Researcher: The target is a YtkA-like domain-containing protein from Actinomycetota.

Target sequence: MKYKVCTVVALALMFTSCGGGSGSPRDGVHNRGGANAFNTSLVAEDVIADVTVEPARVGEVIIHMEFAPPGGKLEQVESVTGNLVPSDPSLSVLVLWFEKSGVNHFHYDVSVPTPGEWTLEFDAVLADGTAALYTTKVNFDS

Starting minibinder sequence: SKEELKERVLELFRRIAKDYPEMYEEFEEALNSKPVSEEALQWLINLFEDFEENLEEYRKDFDRSLGSLYRIAMAKIEIDSEKQQ

The two are predicted to dock like this:
Amino acid sequence: MKYKVCTVVALALMFTSCGGGSGSPRDGVHNRGGANAFNTSLVAEDVIADVTVEPARVGEVIIHMEFAPPGGKLEQVESVTGNLVPSDPSLSVLVLWFEKSGVNHFHYDVSVPTPGEWTLEFDAVLADGTAALYTTKVNFDS
Amino acid sequence: SKEELKERVLELFRRIAKDYPEMYEEFEEALNSKPVSEEALQWLINLFEDFEENLEEYRKDFDRSLGSLYRIAMAKIEIDSEKQQ
Repeated sequence: MKYKVCTVVALALMFTSCGGGSGSPRDGVHNRGGANAFNTSLVAEDVIADVTVEPARVGEVIIHMEFAPPGGKLEQVESVTGNLVPSDPSLSVLVLWFEKSGVNHFHYDVSVPTPGEWTLEFDAVLADGTAALYTTKVNFDS
Repeated sequence: SKEELKERVLELFRRIAKDYPEMYEEFEEALNSKPVSEEALQWLINLFEDFEENLEEYRKDFDRSLGSLYRIAMAKIEIDSEKQQ
């Protein structure tokens, strides 16, 4: 199992609720995913995956992924597939068939049926055939 | 040199984030306050040059793309600095 939380305290650089700075340039860029967005950076096989889940709540959700390969020069992830796994084992796993929508950018629209903690698992197949496996927990508000 | 690489990194990000000066300032502070290797600096140069080479595509959803770029860059700095401790 390989994952690292790299949205480290860089997230602590967000001017969160003091963001009554709704007019702040920092909040503008950081909050473009919306106040309900979940962001994290994960590392596997020396490839950083920046993950955004917006909104991070029940209902219609978009999951975005941007990949930064080692050396900054591997420009392609060939495919990404994943699962959104509920904490309640009686609920169904949601299979995520990510679609490429830009340079190293993937997304998928999914309907999340219940709130709470879900596990996002995904693997990215790189151009050289390497599979990078990632996992993170995402909390979906009601 | 490391200083030259760092100057190049900052030049690139200042240009990319020209409309977001506070983001640049936070990045500059982070880059200058942590022990960052030459390898990480070159990685950042490659990342930012790639972003600029594909700017037309990123412009379609620029704020999201820039936010992601910033978070990736900050993550690289943090990861690299922890390896050196």

Modeller: Every structure and outcome here is a computed prediction, not a measurement.

Researcher: The first round makes the binder edits L47->F and E57->K. Is that variant predicted to bind better or worse than the starting design?

Modeller: Worse; predicted binding drops. Both positions are on binder helix 3. F47 rests against target A68, which leucine only grazes, and position 57 keeps its contact with target V103 despite the reversed charge. Binder W43 loses its packing against target G71. Neither edit can be blamed alone, and both are dropped.

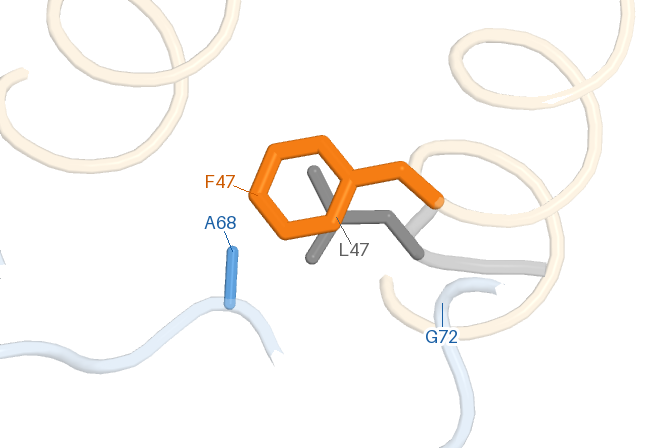
L47->F near target A68 and G72, with the old side chain gray, the new one orange and target residues blue. Dashes in these pictures mark polar contacts in a single prediction; the discussion ignores those that don't recur across predictions.

Researcher: Does R71->E bring about stronger predicted binding?

Modeller: No, predicted binding weakens. On binder helix 4, R71 lies against target N39, forms a salt bridge with target D50 and hydrogen bonds to target T52. Glutamate gives these up and pairs with target R32, while the binder shifts and its D63 loses R32. An acid is probably a poor neighbour for the target's D50.

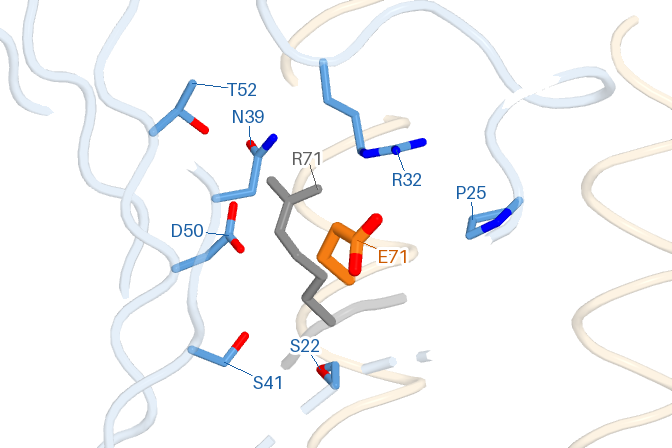
R71->E with target R32, N39, D50 and T52.

Researcher: Tell me what K76->M does to predicted affinity.

Modeller: It leaves computed affinity about unchanged. Lysine and methionine at this helix 4 position both lean on target I48, which suggests that the contact depends on the carbon chain more than the charge. K76 stays.

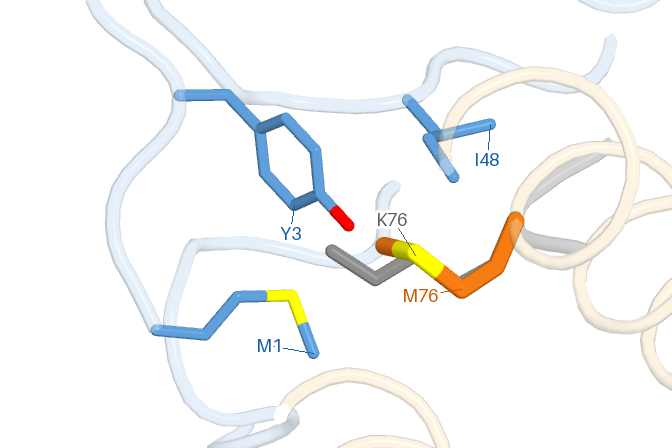
K76->M with target M1, Y3 and I48.

Researcher: Does the variant with L47->E and S68->G enhance modelled binding?

Modeller: No, it greatly reduces modelled binding. Originally, L47 just brushes target A68, and S68, on helix 4, hydrogen bonds to target D50. The variant cannot be placed reliably, so its contacts are unknown. Glycine removes the hydroxyl and may loosen the helix, while glutamate brings charge near a nonpolar residue. Either could be responsible.

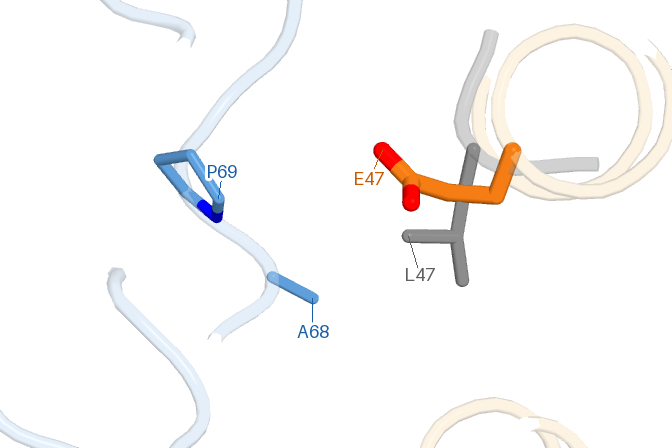
L47->E with target A68 and P69.

Researcher: Is I72->R expected to weaken or strengthen binding?

Modeller: It is expected to weaken it severely. I72, on helix 4, nestles against target I48, D50 and A68. Arginine keeps those neighbours and adds a salt bridge to target E66, but the binder moves. My inference is that a long, charged side chain fits this partly nonpolar patch too poorly for a salt bridge to compensate.

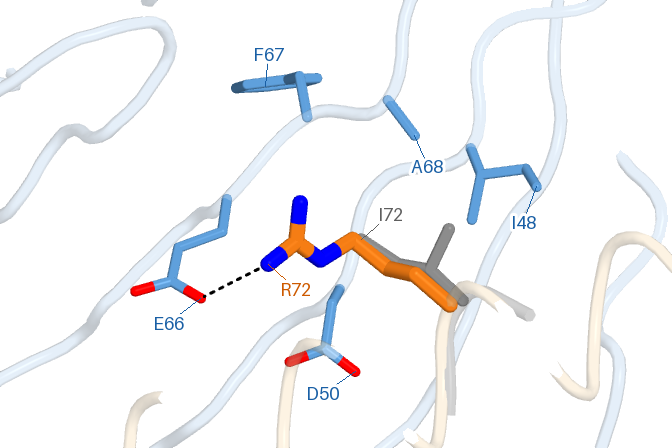
I72->R with target I48, D50, E66 and A68.

Researcher: Does S68->N make the binder stick better in the predictions?

Modeller: No, it makes predicted binding far worse. Serine hydrogen bonds to target D50, whereas the asparagine variant has no trustworthy bound arrangement to inspect. An amide can also donate hydrogen bonds, so its greater size or different geometry may be the obstacle.

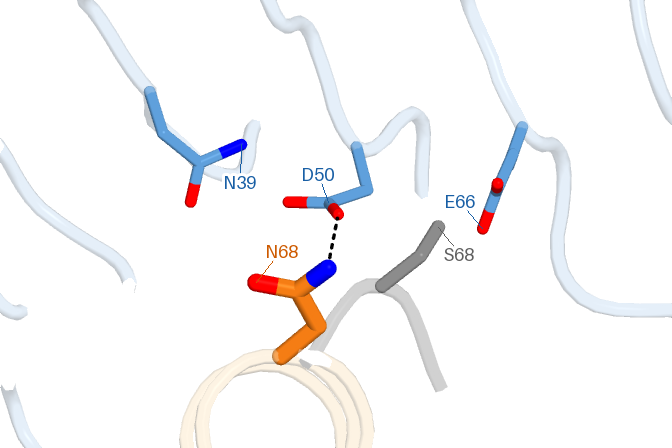
S68->N with target N39, D50 and E66.

Researcher: I'm deciding whether to order S68->T. Is it predicted to bind better or worse than the best design so far?

Modeller: Much worse; predicted binding falls sharply. Threonine presses against target D50 and E66 without making serine's hydrogen bond. Contacts appear with target G72 and L11, but binder N54 leaves target V103 and binder D63 leaves target R32. Even one extra methyl group seems to keep the hydroxyl from its partner.

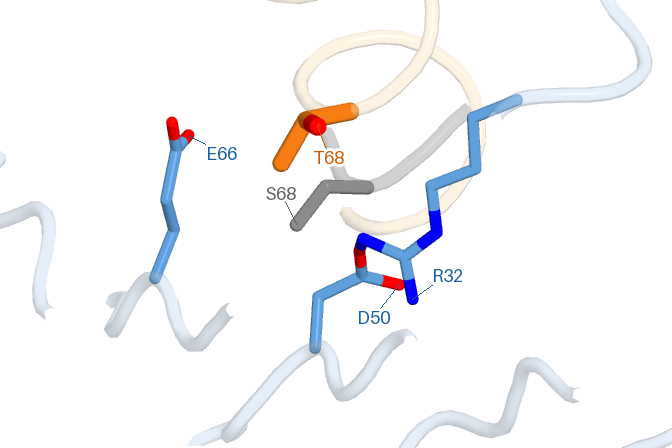
S68->T with target R32, D50 and E66.

Researcher: Does E25->S lead to stronger computed binding?

Modeller: No; computed binding roughly matches that of the starting design. Neither side chain at this helix 2 position keeps a lasting contact with the target, which probably explains the indifference. E25 stays.

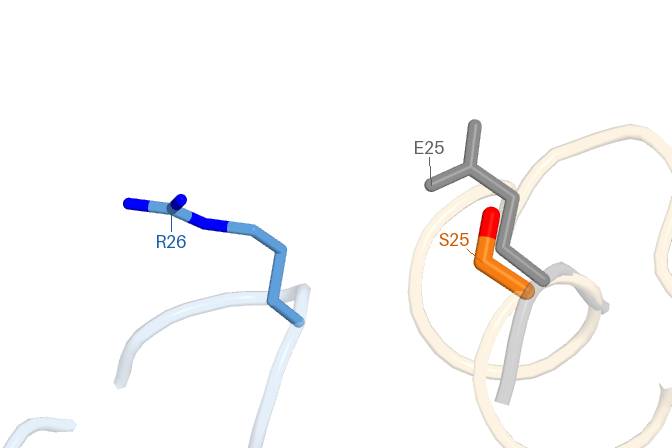
E25->S with target R26.

Researcher: What do R64->H and S68->R together do to predicted affinity?

Modeller: They lower predicted affinity greatly. Binder R64, on helix 4, lies against target H64, hydrogen bonds to target H105 and forms a salt bridge with target E66. Its replacement touches target R32 instead. The new R68 picks up E66 and H105 but lacks serine's bond to target D50, and binder W43 loses its bond to the target's P69 backbone. Supplying arginine from another position appears to be no substitute, though the edits' effects are entangled.

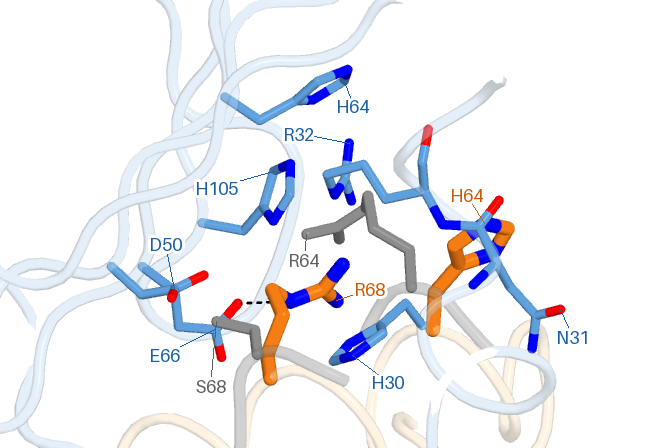
R64->H and S68->R with target R32, D50, H64, E66 and H105.

Researcher: Does R64->N, on its own, enhance modelled binding?

Modeller: No, it reduces modelled binding. Asparagine abandons target H64, E66 and H105 for target R32. The binder shifts, its R71 comes close to the similarly charged R32, and its W43 and N54 lose contacts with target P69 and V103, respectively. A short, neutral side chain probably cannot span arginine's partners.

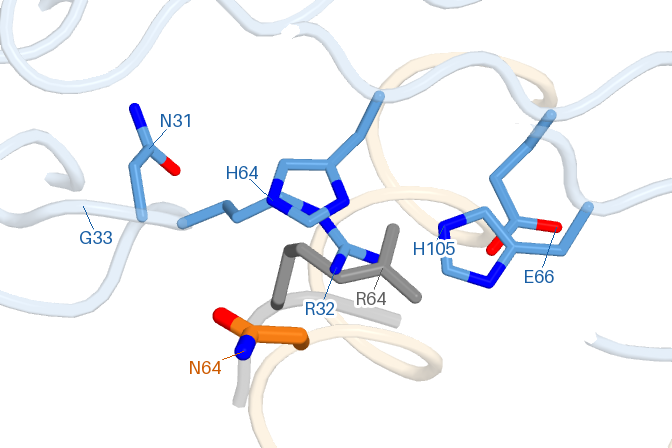
R64->N with target R32, H64, E66 and H105.

Researcher: Do Y20->D and L47->Y weaken or strengthen predicted binding?

Modeller: They strengthen predicted binding, and both carry forward in the best design so far. In a binder loop, Y20 touches target V29 and hydrogen bonds to target R32; D20 forms a salt bridge with R32 instead. Where leucine hardly reaches target A68, Y47 settles against target A68, G72 and L74, with a hydrogen bond between its backbone and G72's. The binder repositions, and its R71 gains a hydrogen bond to target N39. The larger ring plausibly fills space beside the target loop, but the credit belongs to the pair.

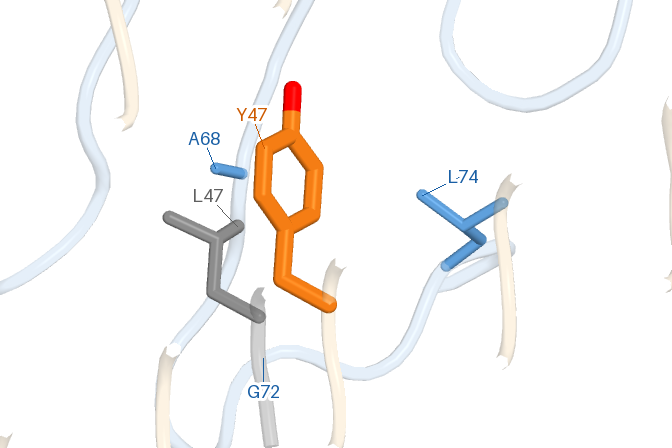
L47->Y with target A68, G72 and L74.

Researcher: On that design, is D50->S in the binder expected to make it stick better?

Modeller: Yes, it improves predicted binding and is kept. The aspartate, on helix 3, touches target K73 and L74 and hydrogen bonds to the L74 backbone. Serine retains only the packing against L74, while binder Y58 gains a hydrogen bond to target N104. A smaller residue may let the helix settle differently, but the local contacts alone don't explain the gain.

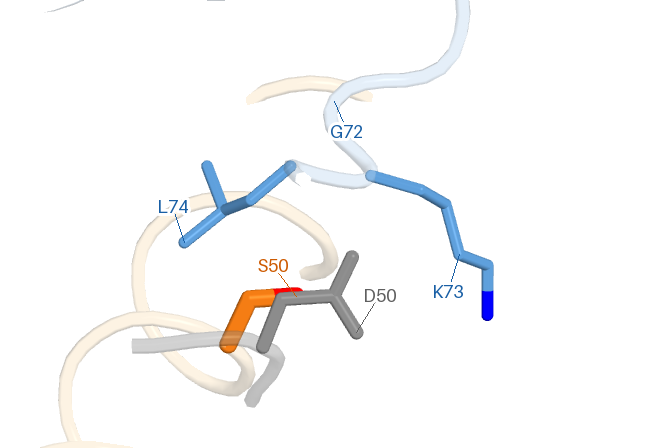
Binder D50->S with target G72, K73 and L74.

Researcher: Is the Y58->R variant predicted to bind better or worse than the best design so far?

Modeller: Worse; predicted binding declines. This helix 3 position exchanges its hydrogen bond to target N104 for a salt bridge with target E66. Helix 4 gains packing against target I48, but binder Y47 loses target L74 and binder E57 loses target V103. The charge pair apparently fails to repay a looser hold on those target loops.

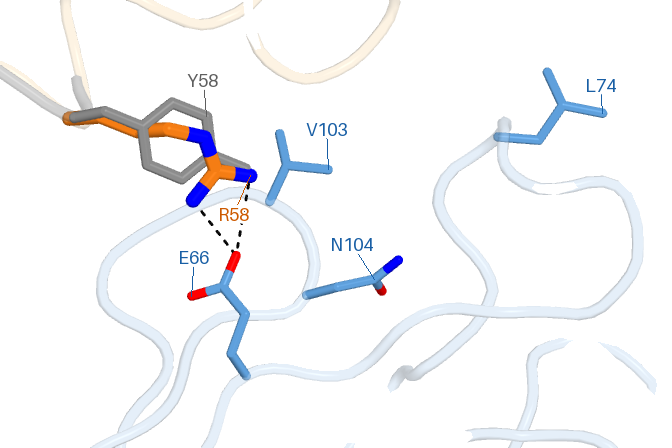
Y58->R with target E66, L74, V103 and N104.

Researcher: Does I72->R bring about stronger predicted binding in this newer background?

Modeller: No, predicted binding weakens drastically. Isoleucine here sits against target I48, D50, E66 and A68, and with arginine no dependable placement emerges. Large losses in both backgrounds suggest that this site needs a compact hydrophobic side chain.

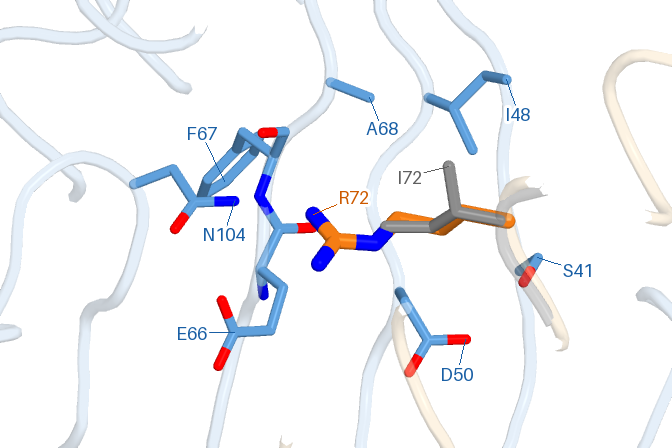
I72->R laid onto the earlier design's pose, with target I48, D50, E66 and A68.

Researcher: Tell me what R64->K does to computed affinity.

Modeller: It lowers computed affinity. Lysine pairs with target E54 and lets go of arginine's partners, target H64, E66 and H105. Binder Y58 and R71 also lose hydrogen bonds to target N104 and N39, respectively. Positive charge alone seems insufficient; arginine's flat guanidinium group offers packing and hydrogen bonding that lysine's amine cannot copy.

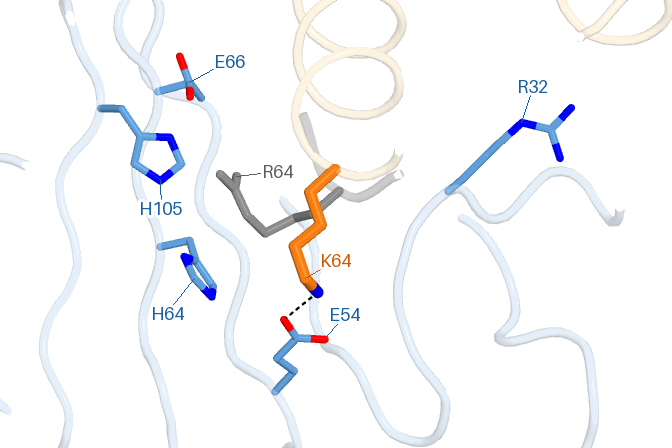
R64->K with target E54, H64, E66 and H105.

Researcher: Does the S65->H variant enhance predicted binding?

Modeller: Yes, it enhances predicted binding and becomes the best design so far. Serine, on helix 4, only skims target E66, whereas histidine hydrogen bonds to it and rests against target H105. Binder E57 and Y58 also gain contacts with H105, while binder R64 gives up its E66 salt bridge and H105 hydrogen bond. Histidine's reach and polar ring appear to outweigh those losses.

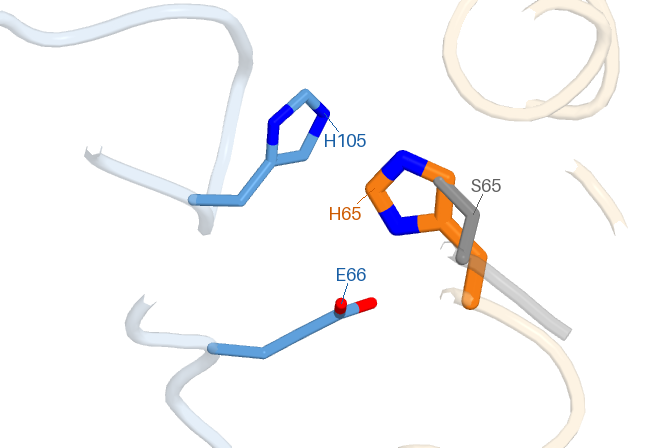
S65->H with target E66 and H105.

Researcher: Does S50->E in the binder weaken or strengthen modelled binding?

Modeller: Neither; modelled binding is about steady, so S50 stays. Glutamate keeps the contact with target L74, bonds to its backbone and reaches target K73. Meanwhile binder N46 loses K73 and binder Y47 loses target G72, so the changes may cancel. This argues against crediting the earlier D50->S gain simply to removing a negative charge.

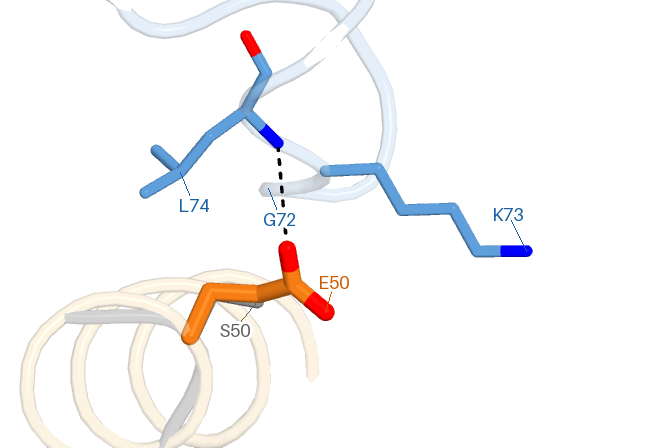
Binder S50->E with target G72, K73 and L74.

Researcher: Are L66->F and R71->E together expected to make the binder stick better?

Modeller: No, predicted binding stays roughly where it is, and neither is kept. On helix 4, L66 has no persistent partner, but F66 reaches target P25 and V29. E71 gives up arginine's bonds to target N39, D50 and T52 for glancing contacts, and the binder shifts. Since R71->E alone is unfavorable in the starting design, the new ring may offset a loss, but no round isolates L66->F.

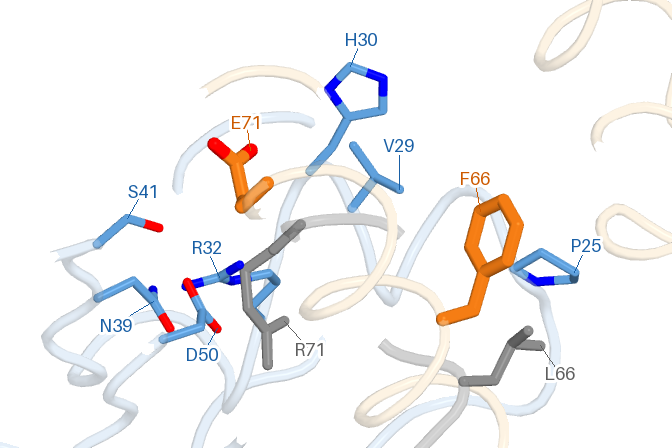
L66->F and R71->E with target P25, V29, R32, N39 and D50.

Researcher: Is a variant with S50->Y and R71->I predicted to bind better or worse than the best design so far?

Modeller: Far worse; predicted binding drops steeply. Tyrosine keeps serine's contact with target L74 and adds target V103 and N104. Isoleucine touches target R32 and D50 but cannot make arginine's salt bridge or hydrogen bonds. The binder moves, and its N46 and Y47 lose packing along the target loop from G72 to L74. Crowding at binder position 50, lost polar bonds at 71, or both could be the cause.

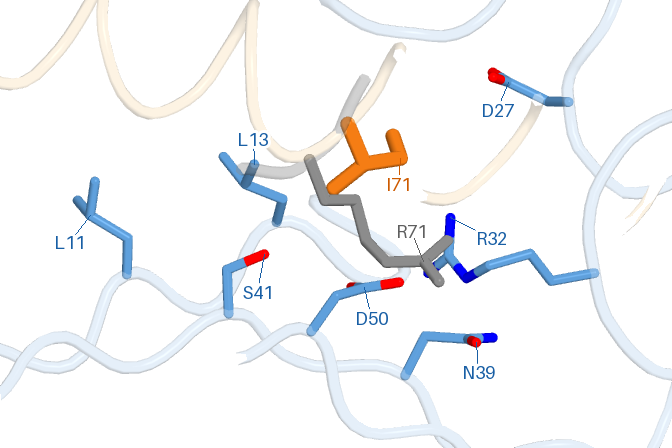
R71->I with target D27, R32, N39 and D50.

Researcher: Which design is best overall?

Modeller: The one carrying Y20->D, L47->Y, D50->S and S65->H. It is predicted to bind far better than the start, and its interface is modelled with confidence.

Final sequence: SKEELKERVLELFRRIAKDDPEMYEEFEEALNSKPVSEEALQWLINYFESFEENLEEYRKDFDRHLGSLYRIAMAKIEIDSEKQQ

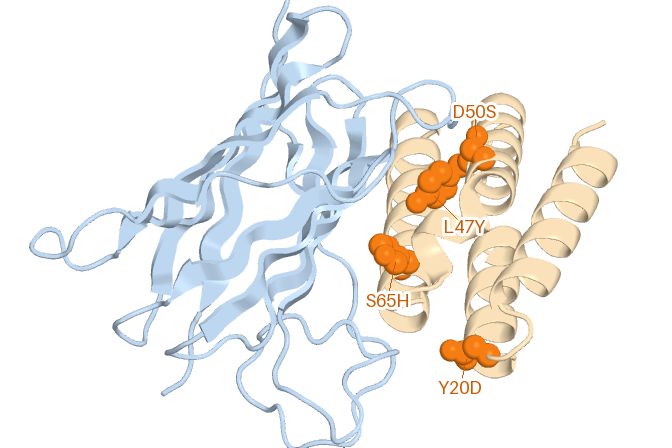
The whole final complex, with the target pale blue, the binder pale orange and side chains that differ from the start as orange spheres.

Researcher: What does this target want from a binder?

Modeller: The predictions favor helix 4 lying against the target's strands, with hydrogen bond donors facing its acidic residues. That means a small serine at binder position 68 and arginine at 71 for target D50, histidine at 65 for target E66 and H105, and arginine at 64, which ends up engaging target E54 and H64. Beside them, a compact hydrophobic isoleucine at 72 covers target I48 and A68.

On helix 3, the favored design holds the target loop from P69 to L74 through aromatic W43 and Y47, polar N46 and small S50, though glutamate is about as good at 50. Binder N54, E57 and Y58 meet the target around V103 to H105. Y47's benefit is known only alongside D20, which is absent from the final interface contacts.

The predictions disfavor glycine, asparagine or threonine at binder position 68, arginine at 58 or 72, shorter residues at 64, and an uncompensated loss of R71. A new salt bridge is no assurance of better predicted binding when it disturbs the fit around it.